Substitutions in a minibinder against a Pararhodobacter Omp19 domain protein

The target is the alkaline proteinase inhibitor/outer membrane lipoprotein Omp19 domain-containing protein from Pararhodobacter.

Target sequence: MRILALLLSLAAAPAWGQSLAASLSGDWQGEGQQVGGQVWDIVLHLHADGAVVDFPDIGCAAWWQFTDHRADQVTGIEHLAAGHDLCIDQSGIRLNTDAKGGLRVTWTDPAGAVIATAALDRR

Starting binder: QERIEVVRRGGIEVEYPEDSRFGKIIAEILENDEDPDALEFLEQLREKPWMREYLRDDKGVDIRFSDQ

Modelled complex:
Amino acid sequence: MRILALLLSLAAAPAWGQSLAASLSGDWQGEGQQVGGQVWDIVLHLHADGAVVDFPDIGCAAWWQFTDHRADQVTGIEHLAAGHDLCIDQSGIRLNTDAKGGLRVTWTDPAGAVIATAALDRR
Amino acid sequence: QERIEVVRRGGIEVEYPEDSRFGKIIAEILENDEDPDALEFLEQLREKPWMREYLRDDKGVDIRFSDQ
Repeated sequence: MRILALLLSLAAAPAWGQSLAASLSGDWQGEGQQVGGQVWDIVLHLHADGAVVDFPDIGCAAWWQFTDHRADQVTGIEHLAAGHDLCIDQSGIRLNTDAKGGLRVTWTDPAGAVIATAALDRR
Repeated sequence: QERIEVVRRGGIEVEYPEDSRFGKIIAEILENDEDPDALEFLEQLREKPWMREYLRDDKGVDIRFSDQ
């Protein structure tokens, strides 16, 4: 009686929402632009709890720590693995989707000002 | 003819193609780096099998920890 009702509730219960980061999991590639006009390629491997990031033209490599998860935005911090003399370490990052299923990344400085953006498509 | 490099230090082994940027980055961290930020990246690699799997499958960089 109680066990049957529990089983039916679990079968009919709303599914746990997949986080935006999890739904974005996979491989992405695209182009970014810094304030000041520098344009560069970015290769990105996303997972629900982080990312591996490659900037092959600049020579930087990084990983992302996700710090906040909203339904429409993931926020985090970019940590450099290499290229500290070429790239800014510890930038804030925000991840959003666009209407076409693409990925938009925004980098911010400590004051919250936008310093770069990128548009990526799935590979 | 692709050459494969192997670096071992402190119970960690990285095997990578000589022209791999990520392979060189990780090897340099293992051999010469007392930088806390670099050590944090190694801990991410230790804690997150998906990160090592990606590097192995997509970039040919194989990272192994002896305690795993």

Every structure and outcome here is a computed prediction, with no binding measurements behind it.

1. Problem: The starting binder is the current lead. Its Trp50, in helix 3, lies against the target's His45, His47, Asp49, Gly50 and Ala51, hydrogen-bonding to His47 and Asp49. What does Trp50Ser do? Solution: Computed binding goes down sharply, and the mutant is dropped. No reliable bound arrangement emerges. Serine is probably too small to cover this broad patch.

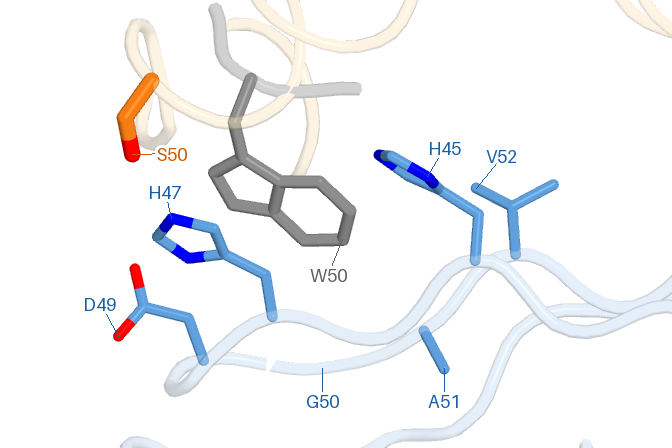
Trp50Ser near the target's His45, His47 and Asp49, with the old side chain gray, the new one orange and target residues blue. Each close-up shows one of several predicted models, with close polar atoms joined by dashes; the text goes by what most predictions agree on, which may be fewer bonds.

2. Problem: Binder Gln44, in helix 2, rests on the target's Trp63, while Tyr54, in helix 3, meets the target's His45 and Val52. How does Gln44Ser with Tyr54Lys fare? Solution: Computed binding goes far down, so the current lead stays. Ser44 still touches Trp63. Lys54 keeps His45 and hydrogen-bonds to the target's Leu46 backbone, but leaves Val52. Lost aromatic packing may matter, though either substitution could be responsible.

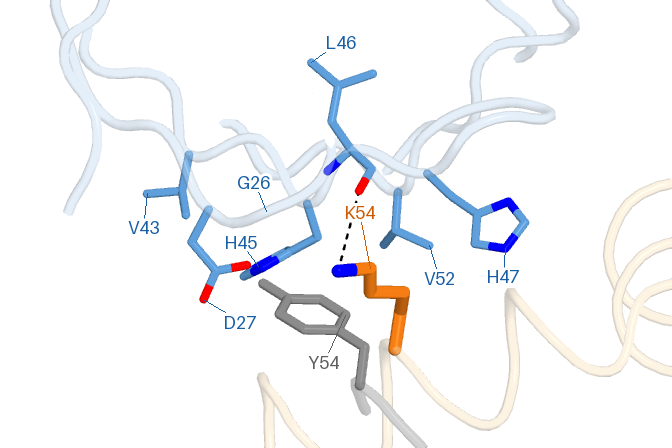
Tyr54Lys beside the target's His45, Leu46 and Val52.

3. Problem: In helix 2, binder Phe41 contacts the target's Trp63 and Ala81, and in helix 3, Tyr54 contacts its His45 and Val52. What follows from Phe41Leu plus Tyr54Pro? Solution: The pair is discarded, as computed binding goes down steeply. The binder's placement becomes uncertain. Two aromatic rings are gone and proline may distort helix 3, but these effects cannot be separated.

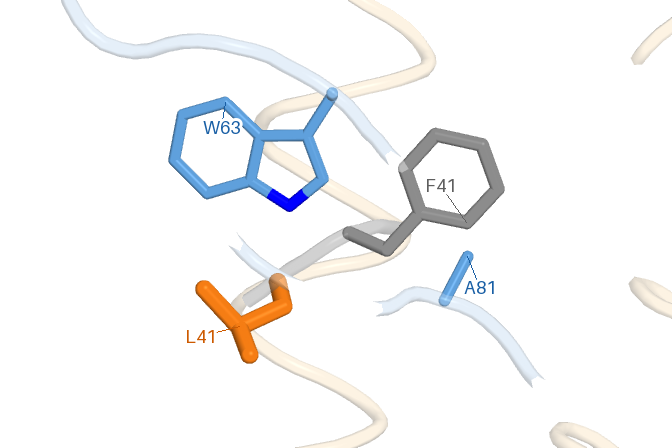
Phe41Leu, laid onto the earlier design's pose, with the target's Trp63 and Ala81.

4. Problem: Binder Gln44 leans on the target's Trp63. What happens with Gln44His alone? Solution: Computed binding goes down, and glutamine stays. Histidine also lies against Trp63, so the contacts do not explain the loss.

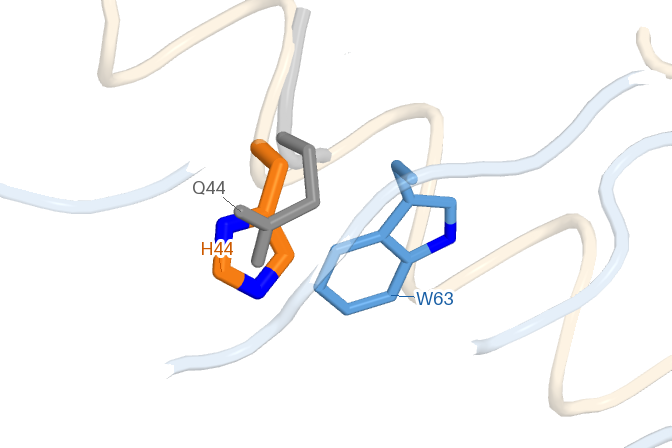
Gln44His next to the target's Trp63.

5. Problem: Binder Glu40, a helical turn from Gln44, also touches the target's Trp63. What is the effect of Glu40Ala? Solution: Computed binding holds about level, and the current lead is kept. Alanine only grazes Trp63. Elsewhere, binder Asp37 gains a hydrogen bond to the target's His84, and binder Trp50 loses its packing against Asp49. The glutamate appears to contribute little overall.

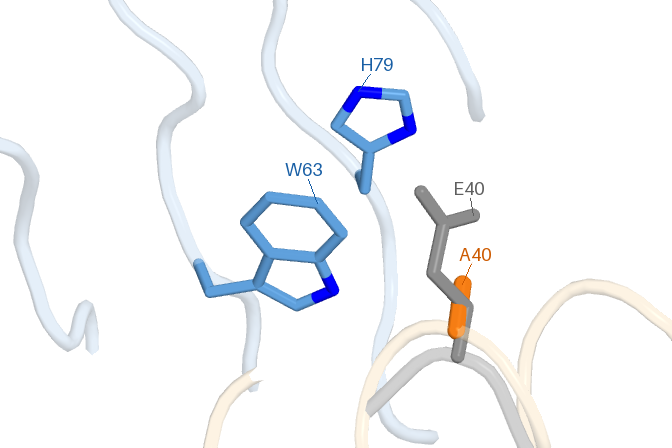
Glu40Ala with the target's Trp63 and His79.

6. Problem: Binder Trp50 spans the target's patch from His45 to Ala51, with hydrogen bonds to His47 and Asp49. How does Trp50Gln compare? Solution: Computed binding again goes down sharply, and the mutant is set aside. It settles into no dependable position on the target. Glutamine is longer than serine and can hydrogen-bond, so the missing feature is probably a flat, aromatic surface.

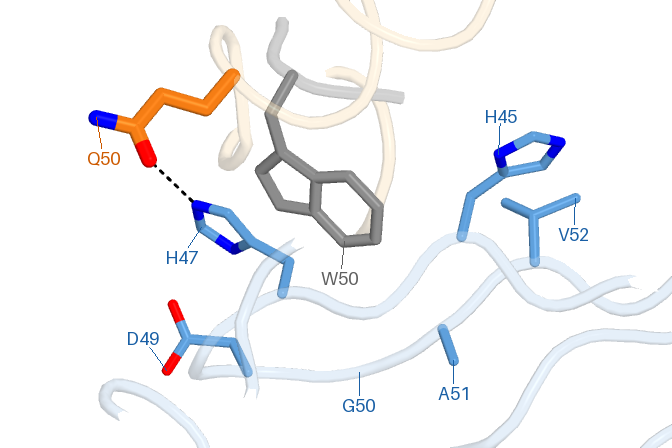
Trp50Gln near the target's His45, His47, Asp49 and Ala51.

7. Problem: Binder Arg21, in helix 1, forms a salt bridge with the target's Asp54 and both touches and hydrogen-bonds to Gly59. Binder Asp58, in helix 3, pairs with the target's Arg123 but sits near its like-charged Asp27. What do Arg21Ser and Asp58Glu do together? Solution: Computed binding goes down, and neither is kept. Ser21 makes no lasting contact, and Glu58 hardly reaches Arg123. Losing polar contacts at either site could account for the decline.

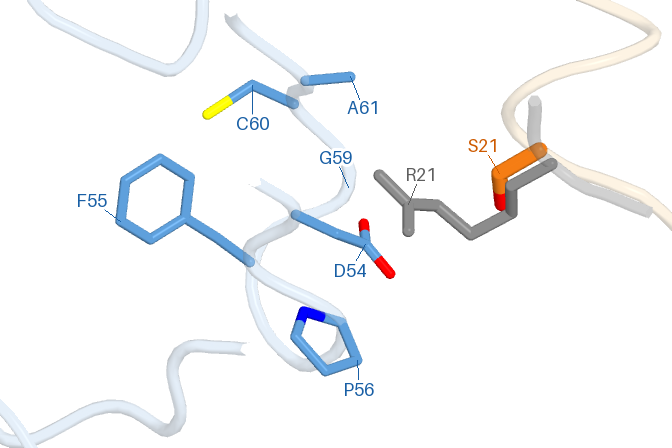
Arg21Ser near the target's Asp54, Gly59 and Cys60.

8. Problem: Binder Met51 and Tyr54, both in helix 3, press on the target's Val52, and Tyr54 also meets His45. What results from Met51Ala with Tyr54Lys? Solution: Down goes computed binding, by a wide margin, and the current lead stands. Lys54 keeps His45 and forms a salt bridge with the target's Asp27. However, Ala51 barely brushes Val52, and both Lys54 and binder Phe22 leave it. The new charge pair apparently cannot make up for uncovering this hydrophobic residue.

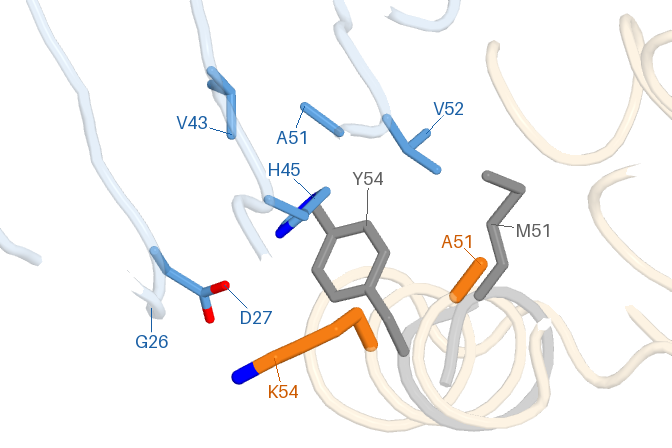
Tyr54Lys and Met51Ala with the target's Asp27, His45 and Val52.

9. Problem: Binder Gln44 lies against the aromatic ring of the target's Trp63. What does Gln44Phe bring? Solution: Computed binding goes down, so the substitution is not adopted. Phe44 contacts Trp63, but binder Phe41 loses the target's Ala81, and binder Lys48 trades a hydrogen bond to the target's Asp49 backbone for a salt bridge. Together with the histidine result, this suggests that a rigid ring fits here less well than flexible glutamine.

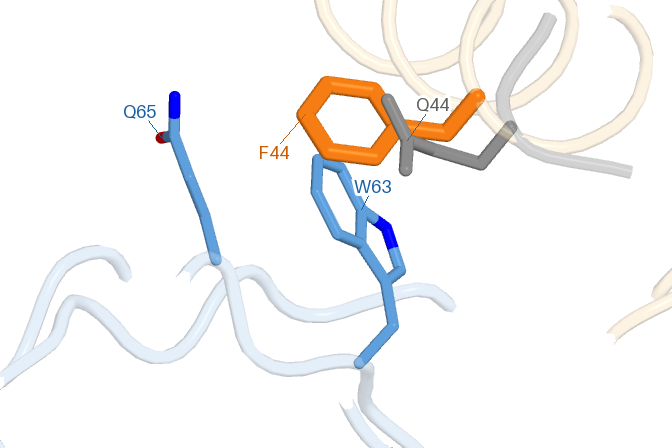
Gln44Phe beside the target's Trp63 and Gln65.

10. Problem: Binder Phe41 sits against the target's Trp63 and Ala81. What is the outcome of Phe41Trp? Solution: Computed binding is essentially unchanged, and phenylalanine remains. Trp41 keeps both partners, while binder Arg21 and Ile29 pick up the target's Pro56 and Ala81, respectively. The site seems to accept a larger ring without rewarding it.

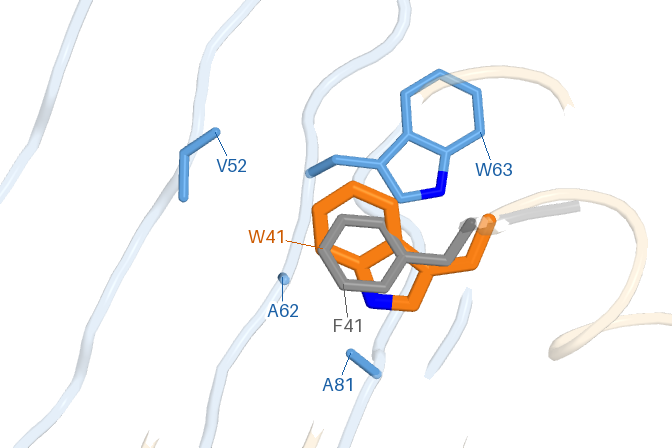
Phe41Trp with the target's Val52, Trp63 and Ala81.

11. Problem: In helix 2, binder Asp37 is close to the target's Asp89, and Glu40 touches its Trp63. How does Asp37Ser with Glu40Gln fare? Solution: Computed binding goes up, and this mutant becomes the current lead. Ser37 hydrogen-bonds to the target's Asp89 and Gln90, and Gln40 stays on Trp63. Binder Asp35 now reaches the target's His84, while binder Lys59 loses a salt bridge to the target's Asp54. Replacing charge repulsion with hydrogen bonds is a plausible cause, although neither substitution is tested alone.

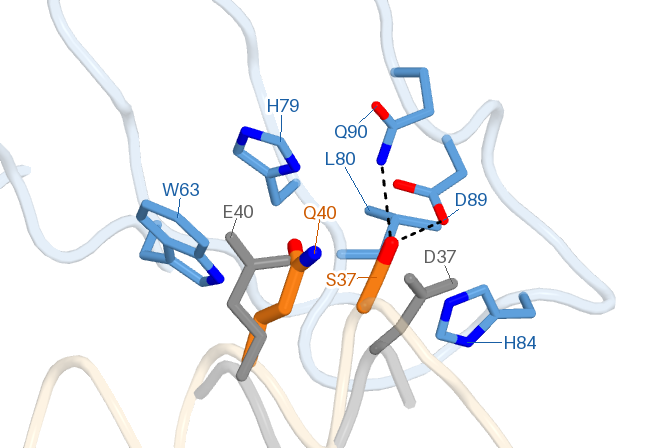
Asp37Ser and Glu40Gln with the target's Trp63, Asp89 and Gln90.

12. Problem: In the current lead, binder Asp35, in the loop before helix 2, touches and hydrogen-bonds to the target's His84 and lies near its Asp89. What does Asp35Tyr do? Solution: Computed binding goes up, making this the current lead. Tyr35 rests on His84 without the hydrogen bond. Binder Ser37 gives up the target's Gln90 but gains contact with His79 and backbone-mediated hydrogen bonds with Trp63 and Leu80. Removing another negative charge near Asp89, while offering His84 a ring, probably lets this region seat better.

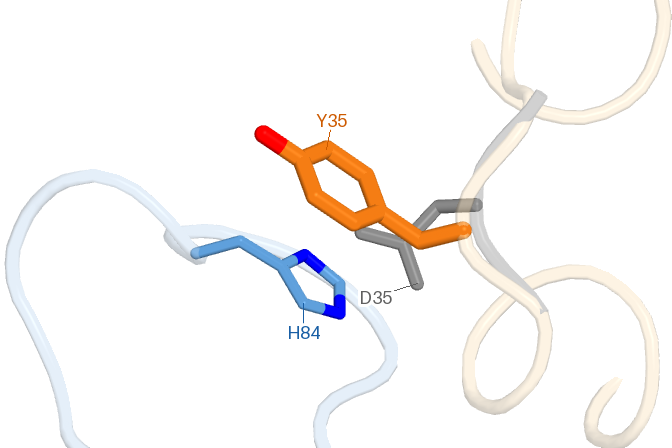
Asp35Tyr next to the target's His84.

13. Problem: Binder Trp50 now covers the target's His45, His47, Gly50 and Ala51 and hydrogen-bonds to His47 and Asp49. What about Trp50Phe? Solution: Computed binding stays about the same, and the current lead keeps tryptophan. Phe50 covers the same patch, plus Asp49, with neither hydrogen bond. Set against serine and glutamine, this points to aromatic packing as the main contribution of the position.

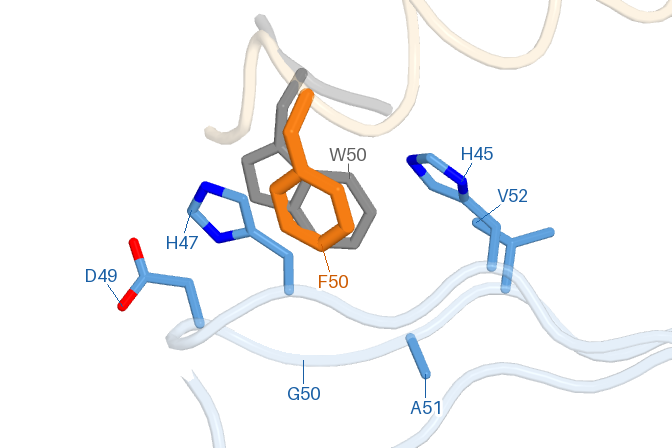
Trp50Phe with the target's His45, His47, Asp49 and Ala51.

14. Problem: Binder Phe22, in helix 1, contacts the target's Val52, Asp54 and Ala61, and Gln44 touches its Trp63. What comes of Phe22Gln plus Gln44Ser? Solution: The mutant is passed over because computed binding goes down. Gln22 hydrogen-bonds to Asp54 but leaves Val52 and Ala61. Ser44 keeps Trp63, though binder Ser37 loses its hydrogen bond there. Reduced hydrophobic packing is a likely factor, but Ser44 may contribute too.

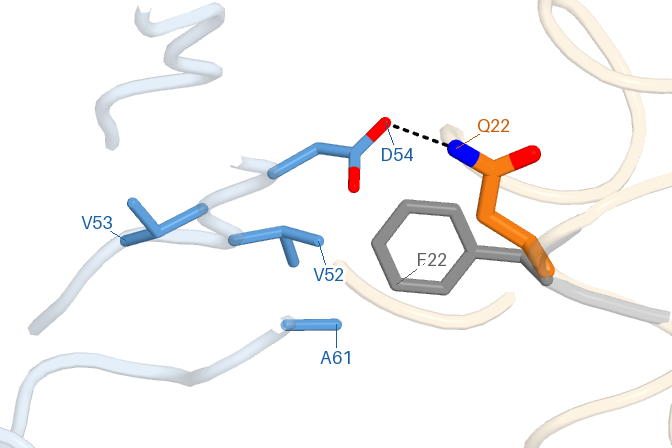
Phe22Gln near the target's Val52, Asp54 and Ala61.

15. Problem: Binder Arg21 now pairs with the target's Asp54 and hydrogen-bonds to its Cys60 backbone. How does Arg21His perform? Solution: Computed binding shows little change, and arginine is retained. His21 hydrogen-bonds to Asp54 and lies against the target's Gly59. A full salt bridge seems unnecessary when the side chain can still engage Asp54.

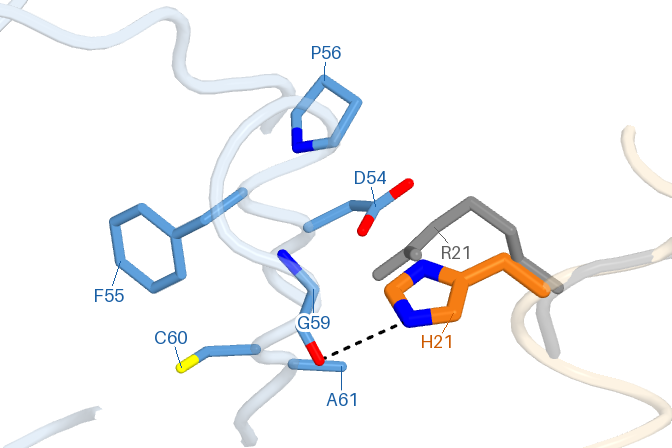
Arg21His with the target's Asp54, Gly59 and Cys60.

16. Problem: Binder Ile29, in helix 1, only skims the target's Ala81. What is the effect of Ile29Pro? Solution: Computed binding goes down sharply, and the current lead is unchanged. Pro29 has no stable target contact. Binder Arg21 and Ser37 lose hydrogen bonds to the target's Cys60 and Trp63, respectively, and binder Gln40 leaves Trp63. Proline lacks the backbone hydrogen a helix needs, so it probably disturbs the fold that positions these residues.

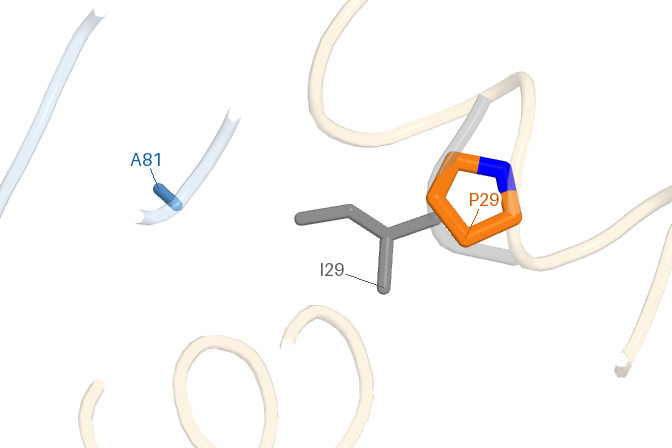
Ile29Pro near the target's Ala81.

17. Problem: Binder Phe22 meets the target's Val52, Asp54 and Ala61, and binder Met51 also rests on Val52. What happens with Phe22Lys and Met51Ser? Solution: Computed binding goes a long way down, and both are discarded. Lys22 scarcely touches Asp54 despite its opposite charge, and Ser51 scarcely touches Val52. Binder Phe41 gains contact with Val52, but binder Ile25 loses the target's Ala81 and Ala82. The two polar side chains together probably break up a hydrophobic cluster.

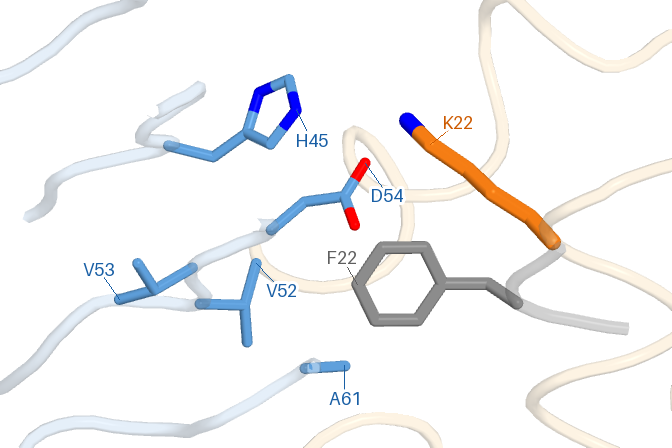
Phe22Lys with the target's Val52, Asp54 and Ala61.

The best design overall is mutant 12, which carries Asp35Tyr, Asp37Ser and Glu40Gln. It has a confidently modelled interface and is predicted to bind better than the starting binder.

Final binder: QERIEVVRRGGIEVEYPEDSRFGKIIAEILENDEYPSALQFLEQLREKPWMREYLRDDKGVDIRFSDQ

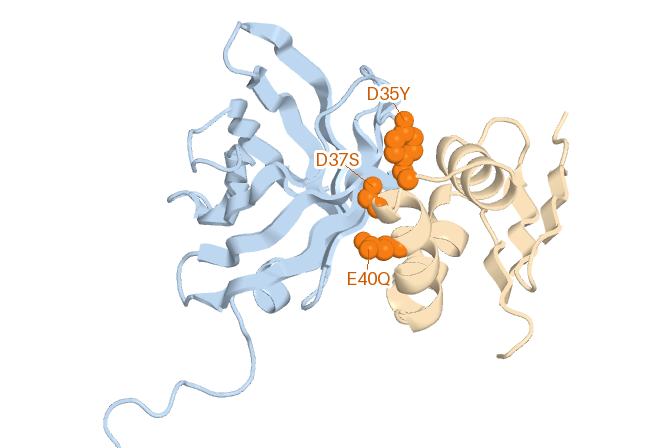
The whole final complex, with the target pale blue, the binder pale orange and the side chains that differ from the start as orange spheres.

On this target, the predictions favor aromatic and hydrophobic cover across the strands. Binder position 50 needs an aromatic ring, tryptophan or phenylalanine, over the target's His45 to Ala51 patch. Binder Phe22, Met51 and Tyr54 surround the target's Val52 and appear worth keeping, though they are only ever changed in double mutants. Position 41 takes phenylalanine or tryptophan against the target's Trp63 and Ala81, and position 44 prefers glutamine to the rings tried.

At the edges, the predictions favor uncharged binder residues near the target's His84 and Asp89: tyrosine at 35 and serine at 37, accompanied by glutamine at the seemingly tolerant position 40. Position 21 suits arginine or histidine, both able to engage the target's Asp54. They argue against acidic side chains near Asp89, proline in the helices, and trading hydrophobic packing at positions 22, 50, 51 and 54 for small or polar side chains, even when a new hydrogen bond or salt bridge forms.